Substitutions in a minibinder against ErpA

The starting design is a 63-residue helical minibinder that rests its first and third helices against the iron-sulfur cluster insertion protein ErpA from Alphaproteobacteria. All structures and binding effects described here are computed predictions, not experimental results.

Target sequence: MQLPPKVTERAFARLAEIGAGDQGQALRVAVEGGGCSGFQYDIRLDRPAEDDLVLEGGGQKVVVDSVSLPFLEGAVIDFSEELIGARFTIENPNVSSSCGCGTSFAM

Starting binder: SRSPADYLREMKRLIRAGDERAAREVIERIRADFADSPDPQPRQALRLFEKMFAYFLERRRAN

The predicted pose of the binder on its target:
């Protein structure tokens, strides 16, 4: 992996606000099949697994399962209040299109 | 021909199971389906599936 995903300070700060690290949890980001454009993100709190890539900051962790990593090369994992409901977001240079909610994409 | 989403599910299953032979067979099928597509999206998806498989092999050699 030549350009692993990055996590912004804003995303780590949000994890700290909800206390994820204190509970031994990380933000898991995975790419799954499905959605309106053929692929979608799975973003949830989860405990780190043995083969995960672990990204650390501010006492918090973001984990990416090894099978999803190539789909997230060069991606930026952020947190935004501009979207409905304020949520973790992913800016992915590998995406050619996405649906309006930002959770589904095509290459 | 199978969709990129179907191939992703299959590759994830095989890689998680450690089934290198089956994963290799699937990547060859993905290559056959997508390598000569006139559309750039299937060709880009193939490149990502190839990276997925290469990373799997790399981790196996490290163990």

On binder helix 1, Leu8 sits among target Val31, Glu32, Phe39 and Phe71, while Lys12, Ile15 and Arg16 gather around target Val67. On binder helix 3, Leu48 and Phe49 meet target Phe71. Binder Lys12, Arg16, Lys51 and Arg59 form salt bridges with target Glu32, Asp65, Glu73 and Asp51, respectively.

1. L48P replaces a helix 3 leucine that touches target Phe71 and Met107. The substitution is predicted to be helpful and gives the new running best. Proline lies against target Pro70 and Phe71, binder Lys12 gains bonds to target Asp65 and Ser68, and binder Tyr55 leaves target Ser66 and Leu69 for Glu73. Proline usually strains a helix, but here it may adjust how the binder seats.

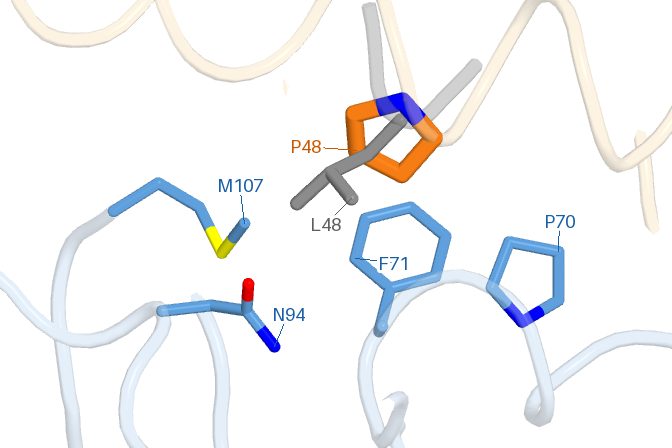
L48P beside target Pro70, Phe71 and Met107, with the old side chain gray, the new one orange and target residues blue. These views use one predicted model apiece and draw its polar contacts as dashes; the text follows the consensus of the predictions, so the two can differ.

2. E25R/M52A changes a helix 2 glutamate with no lasting target contact and a helix 3 methionine touching target Pro70 and Phe71. The calculation favors the pair, and both carry forward. Binder Arg25 stays off the target, Ala52 meets target Val67, and binder Arg16 loses its salt bridge. The smaller side chain may let helix 3 settle closer, though neither substitution is tested alone.

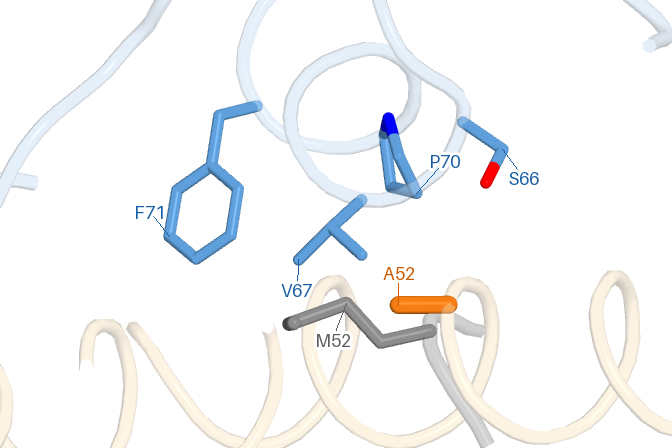
M52A with target Ser66, Val67, Pro70 and Phe71.

3. R25E/P48L reverts the noncontacting arginine and the proline, which now touches target Pro70, Phe71 and Met107. This is predicted to be harmful, so the running best stands. Leucine reaches the same three residues, but binder Lys51 loses packing against target Glu73 and binder Arg59 loses its salt bridge. Any advantage of proline may therefore lie in backbone geometry.

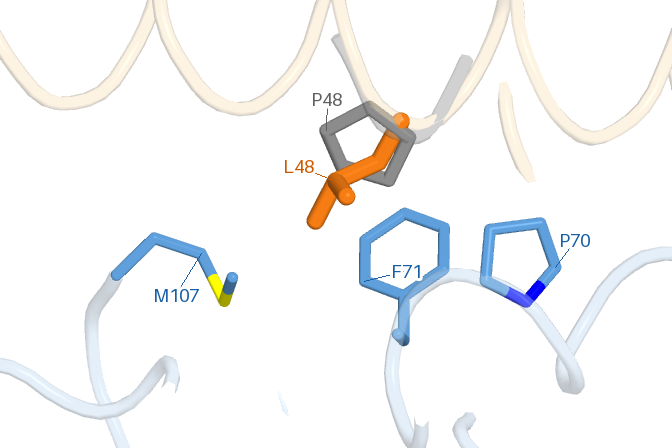
P48L with target Pro70, Phe71 and Met107.

4. P4W/Y55L replaces a helix 1 proline resting on target Phe39 and a helix 3 tyrosine that touches target Pro70 and hydrogen bonds to Glu73. The pair is predicted to be harmless but brings no gain, and is not kept. Tryptophan still meets target Phe39, while leucine only grazes target Ser66. Both changes may be neutral, or their effects may cancel.

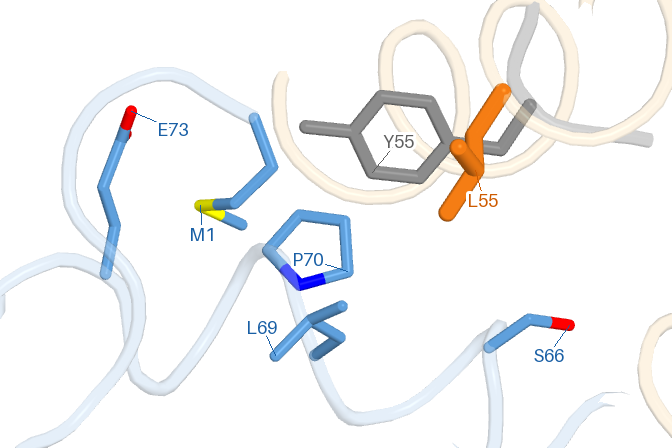
Y55L with target Ser66, Leu69, Pro70 and Glu73.

5. A5E/L8K alters two helix 1 residues, an alanine against target Gly33 and the leucine among target Val31, Glu32, Phe39 and Phe71. The calculation strongly disfavors the variant, and it is dropped. The binder can no longer be placed reliably. Burying a lysine charge between aromatic rings is a likely cause, although the glutamate may contribute.

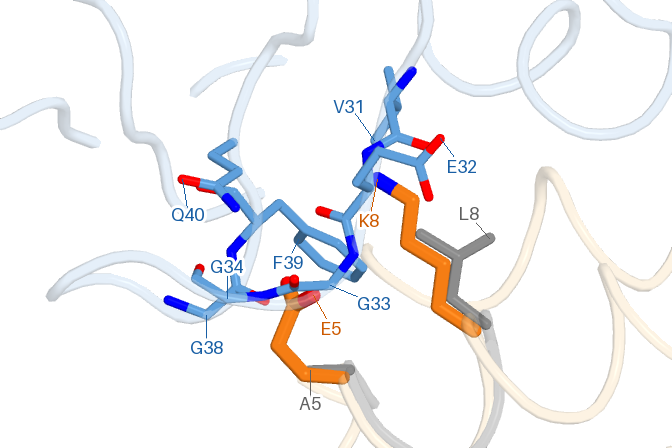
A5E/L8K laid onto the earlier pose, with target Val31, Glu32, Gly33 and Phe39.

6. A5V enlarges that same alanine next to target Gly33. The change is predicted to be harmful, and alanine stays. Valine touches both target Gly33 and Gly38, but its branched side chain may crowd this glycine-rich stretch, and it generally suits a helix less well.

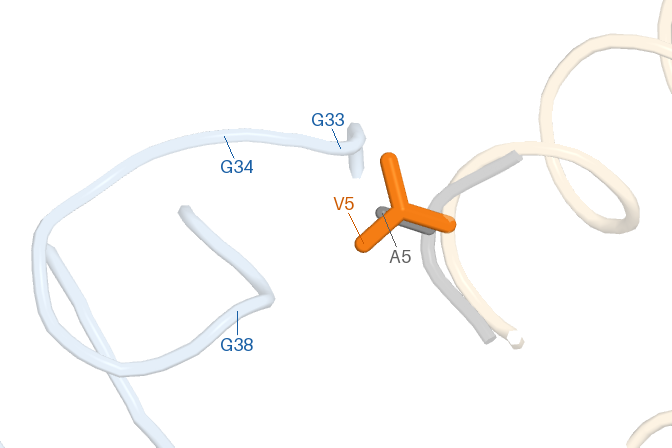
A5V with target Gly33, Gly34 and Gly38.

7. I15V/Y55L trims a helix 1 isoleucine on target Val67 and replaces the tyrosine beside target Pro70 and Glu73. Favored by the calculation, this becomes the running best. Valine still meets target Val67, now joined by binder Met11, and leucine lies against target Gln2 and Pro70. Since Y55L brings no gain alongside P4W, the smaller valine may matter, alone or together with the leucine.

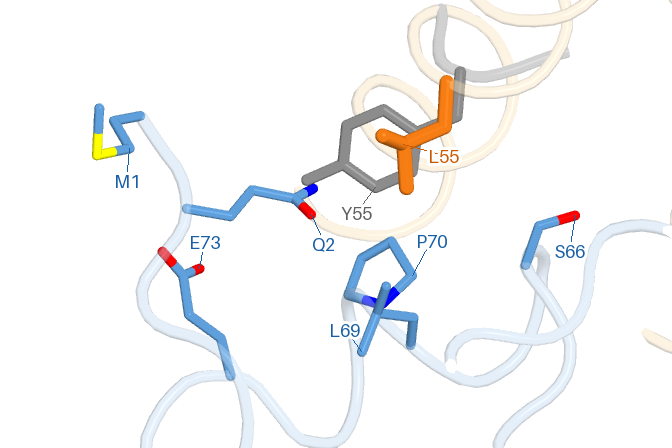
Y55L with target Gln2, Leu69, Pro70 and Glu73.

8. Q44F/L55R changes a helix 3 glutamine touching target Met107 and the leucine against target Gln2 and Pro70. The pair is disfavored and set aside. Phenylalanine finds no stable partner, and arginine only brushes target Ser66 and Leu69. Lost packing at either position could account for the result.

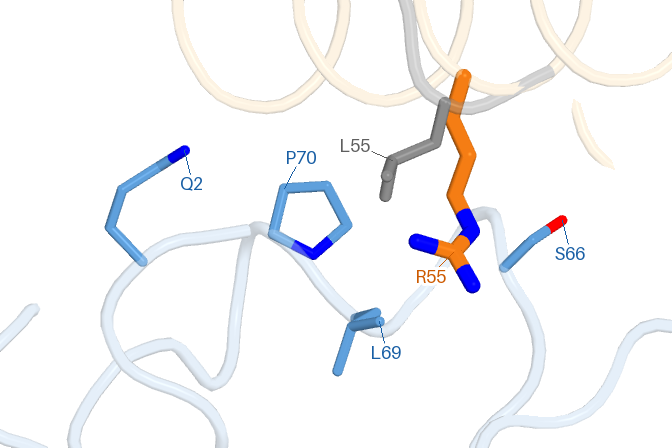
L55R with target Gln2, Ser66, Leu69 and Pro70.

9. A45I/P48L replaces a helix 3 alanine that just reaches target Phe39 and the proline on target Pro70, Phe71 and Met107. The prediction is essentially unchanged, as is the running best. Isoleucine meets target Phe39 and Met107, leucine keeps target Pro70 and Phe71, and binder Gln41 bonds to the backbone of target Met107. These additions may offset the loss of the proline and of binder Met11's contact.

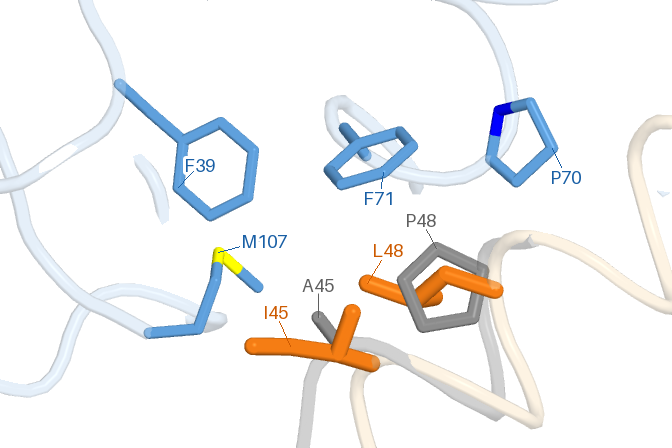
A45I/P48L with target Phe39, Pro70, Phe71 and Met107.

10. K12H/K51Q replaces two lysines. The first bridges to target Glu32 and Asp65, touches Val67, and hydrogen bonds to Ser68 and the Val31 backbone; the second touches target Pro70 and pairs with Glu73. The combination is predicted to be helpful and carries forward. Histidine keeps the backbone bond and lies against target Glu32 and Val67, while glutamine stays on target Pro70. Binder Arg9 gains a bond to the backbone of target Gly33, and binder Ala5 reaches target Gly38. A closer fit of helix 1 may outweigh the lost salt bridges.

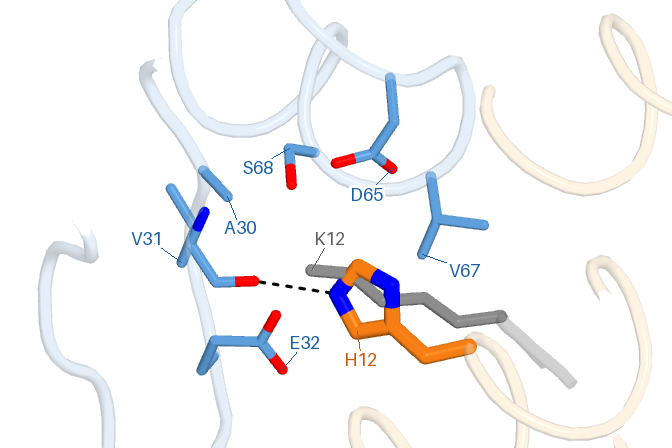
K12H with target Val31, Glu32, Asp65, Val67 and Ser68.

11. V15N/Q41E changes the valine on target Val67 and a helix 3 glutamine touching target Ala106. The calculation disfavors it, and neither is kept. Asparagine remains by target Val67 but binder Met11 loses that contact, and glutamate only skims target Ser37 and Phe39. A polar amide is probably a poor partner for the target valine, though either substitution could be responsible.

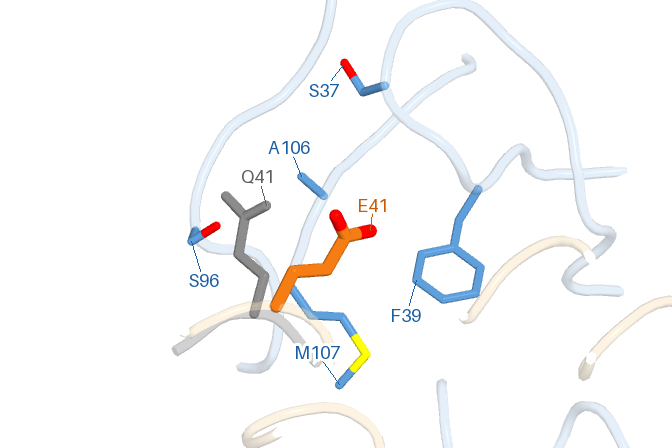
Q41E with target Ser37, Phe39, Ala106 and Met107.

12. Q51K/A52M restores two starting residues in place of the glutamine on target Pro70 and the alanine on target Val67. Predicted to be harmful, the reversion is discarded. Lysine regains its bridge to target Glu73 and methionine spans target Val67 and Pro70, but binder Met11 and Leu55 lose their respective contacts with those two residues. The longer methionine may prop the surfaces apart.

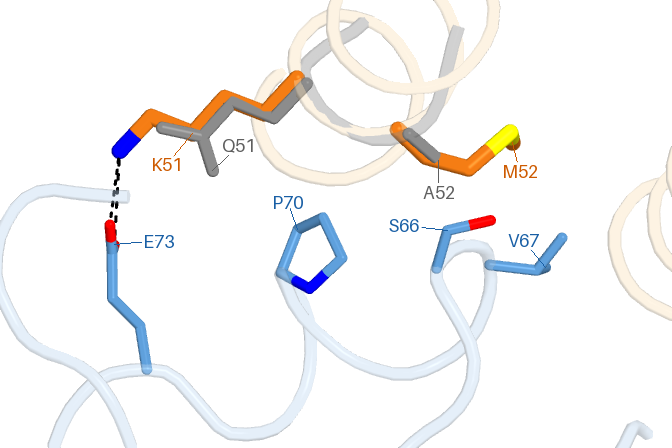
Q51K/A52M with target Val67, Pro70 and Glu73.

13. L8D/L55T replaces the leucine among target Val31, Glu32, Phe39 and Phe71 and the leucine now on target Leu69 and Pro70. The pair is predicted to be very harmful and is dropped. No dependable binding arrangement emerges. As in trial 5, a charge at binder position 8 is the likely problem, though it is again not isolated.

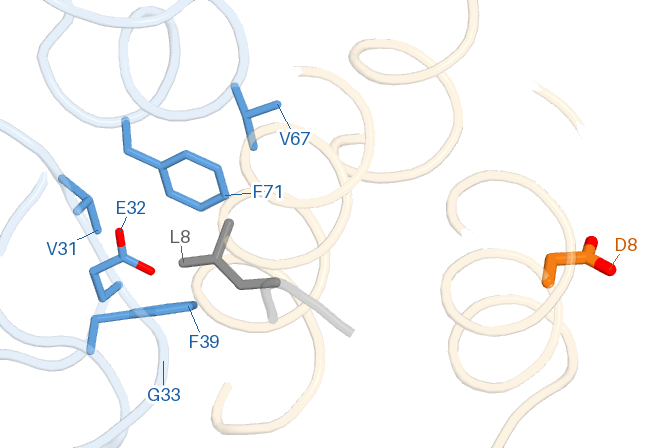
L8D laid onto the earlier pose, with target Val31, Glu32, Phe39 and Phe71.

14. P48L/L55R changes the proline on target Pro70, Phe71 and Met107 and the leucine on target Leu69 and Pro70. The calculation strongly disfavors this, and the running best holds. The binder shifts, bringing leucine to target Glu32 and Phe71 and arginine to target Gly35 and Gly38, while binder Ala5 and Arg9 lose glycine contacts. Changing both neighbors of target Pro70 together may unseat helix 3.

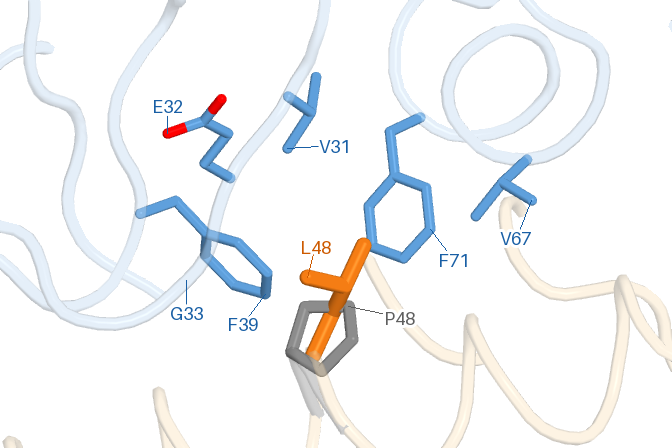
P48L with the old binder laid onto the new pose, near target Glu32, Phe39 and Phe71.

15. P4F/Q51R replaces the proline on target Phe39 and the glutamine on target Pro70. It is predicted to be very harmful and is not adopted. Both contacts persist and arginine pairs with target Glu73, yet binder Ala5, Arg9 and Met11 all lose packing. Helix 1 may be displaced, but tryptophan at position 4 appears tolerated in trial 4, so bulk there is not a clear explanation.

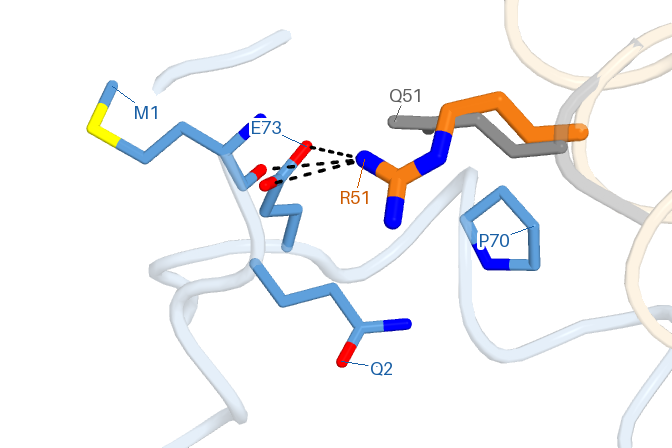
Q51R with target Gln2, Pro70 and Glu73.

16. L8M/F49Y alters the leucine among target Val31, Glu32, Phe39 and Phe71 and a helix 3 phenylalanine on target Phe71. The variant is strongly disfavored and left behind. Methionine additionally reaches target Gly33 and tyrosine target Phe39, but binder Arg9 and Met11 lose packing, and binder Arg47 loses a salt bridge to target Glu73. This patch may lack room for a longer chain or an added hydroxyl.

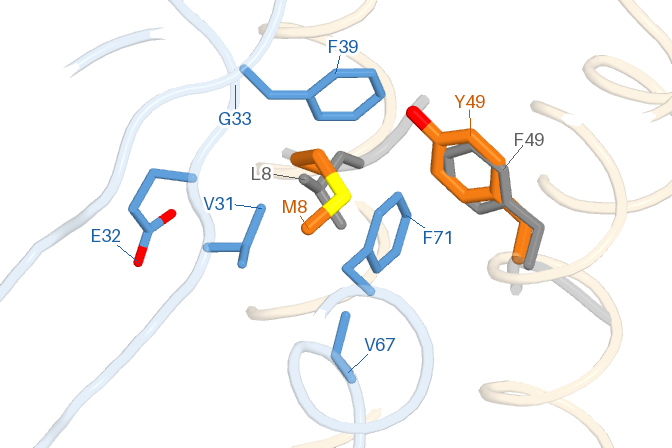
L8M/F49Y with target Val31, Gly33, Phe39 and Phe71.

17. H12R/R47K replaces the histidine at target Val31, Glu32 and Val67 and the helix 3 arginine paired with target Glu73. The calculation disfavors the pair, and it is not kept. The new arginine recovers the polar bonds that lysine once made there, but binder Lys47 has no lasting partner and binder Arg16 nears the like-charged target Arg28. Binder Ala5 and Arg9 lose their trial 10 gains, again suggesting that the seating of helix 1 matters more than added salt bridges.

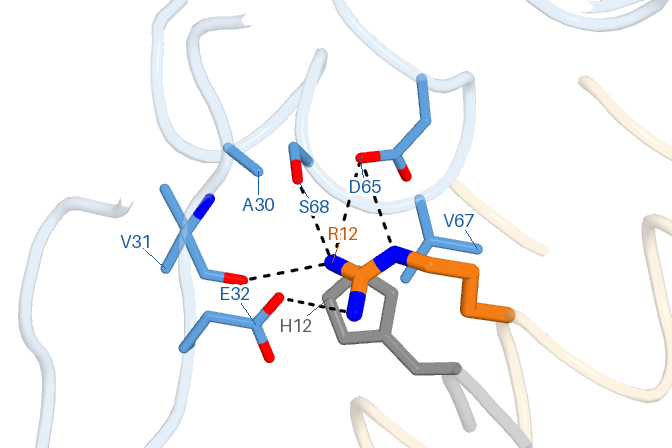
H12R with target Val31, Glu32, Asp65, Val67 and Ser68.

The best design overall comes from trial 10 and carries K12H/I15V/E25R/L48P/K51Q/M52A/Y55L. The calculation strongly favors it over the start and models its interface with confidence.

Final binder: SRSPADYLREMHRLVRAGDERAARRVIERIRADFADSPDPQPRQALRPFEQAFALFLERRRAN

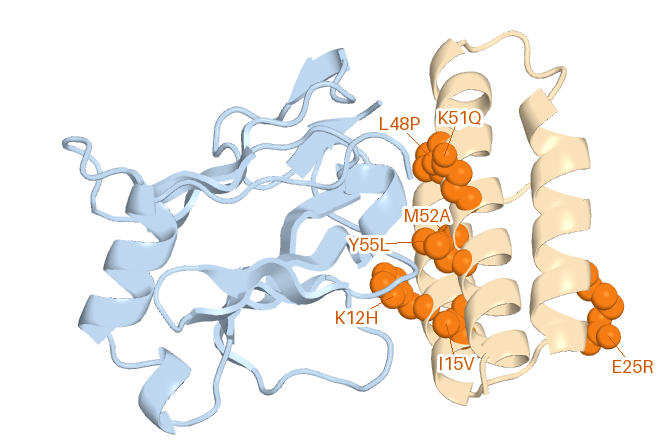
The final complex, with the target pale blue, the binder pale orange and side chains that differ from the start as orange spheres.

Against ErpA, the predictions favor a close, largely nonpolar fit. Binder Leu8 and Phe49 cover the patch around target Phe39 and Phe71, Met11, Val15 and Ala52 of the binder surround target Val67, and binder Pro48 and Leu55 flank target Pro70. A small residue suits binder position 5, while His12 and Arg9 hydrogen bond to the target backbone. Neutral Gln51 appears sufficient on the binder, with Arg47 pairing with target Glu73. Only Pro48 and Ala5 are supported by single substitutions, so the other preferences are inferred from pairs and contacts.

The predictions argue against charge at binder position 8, the combined change of Leu8 and Phe49 even to similar residues, polar side chains at 15 or 55, and more bulk at 5 or 52. Long basic residues at 12 or 51 add salt bridges, but the variants that reintroduce them lose packing along helix 1 and are disfavored.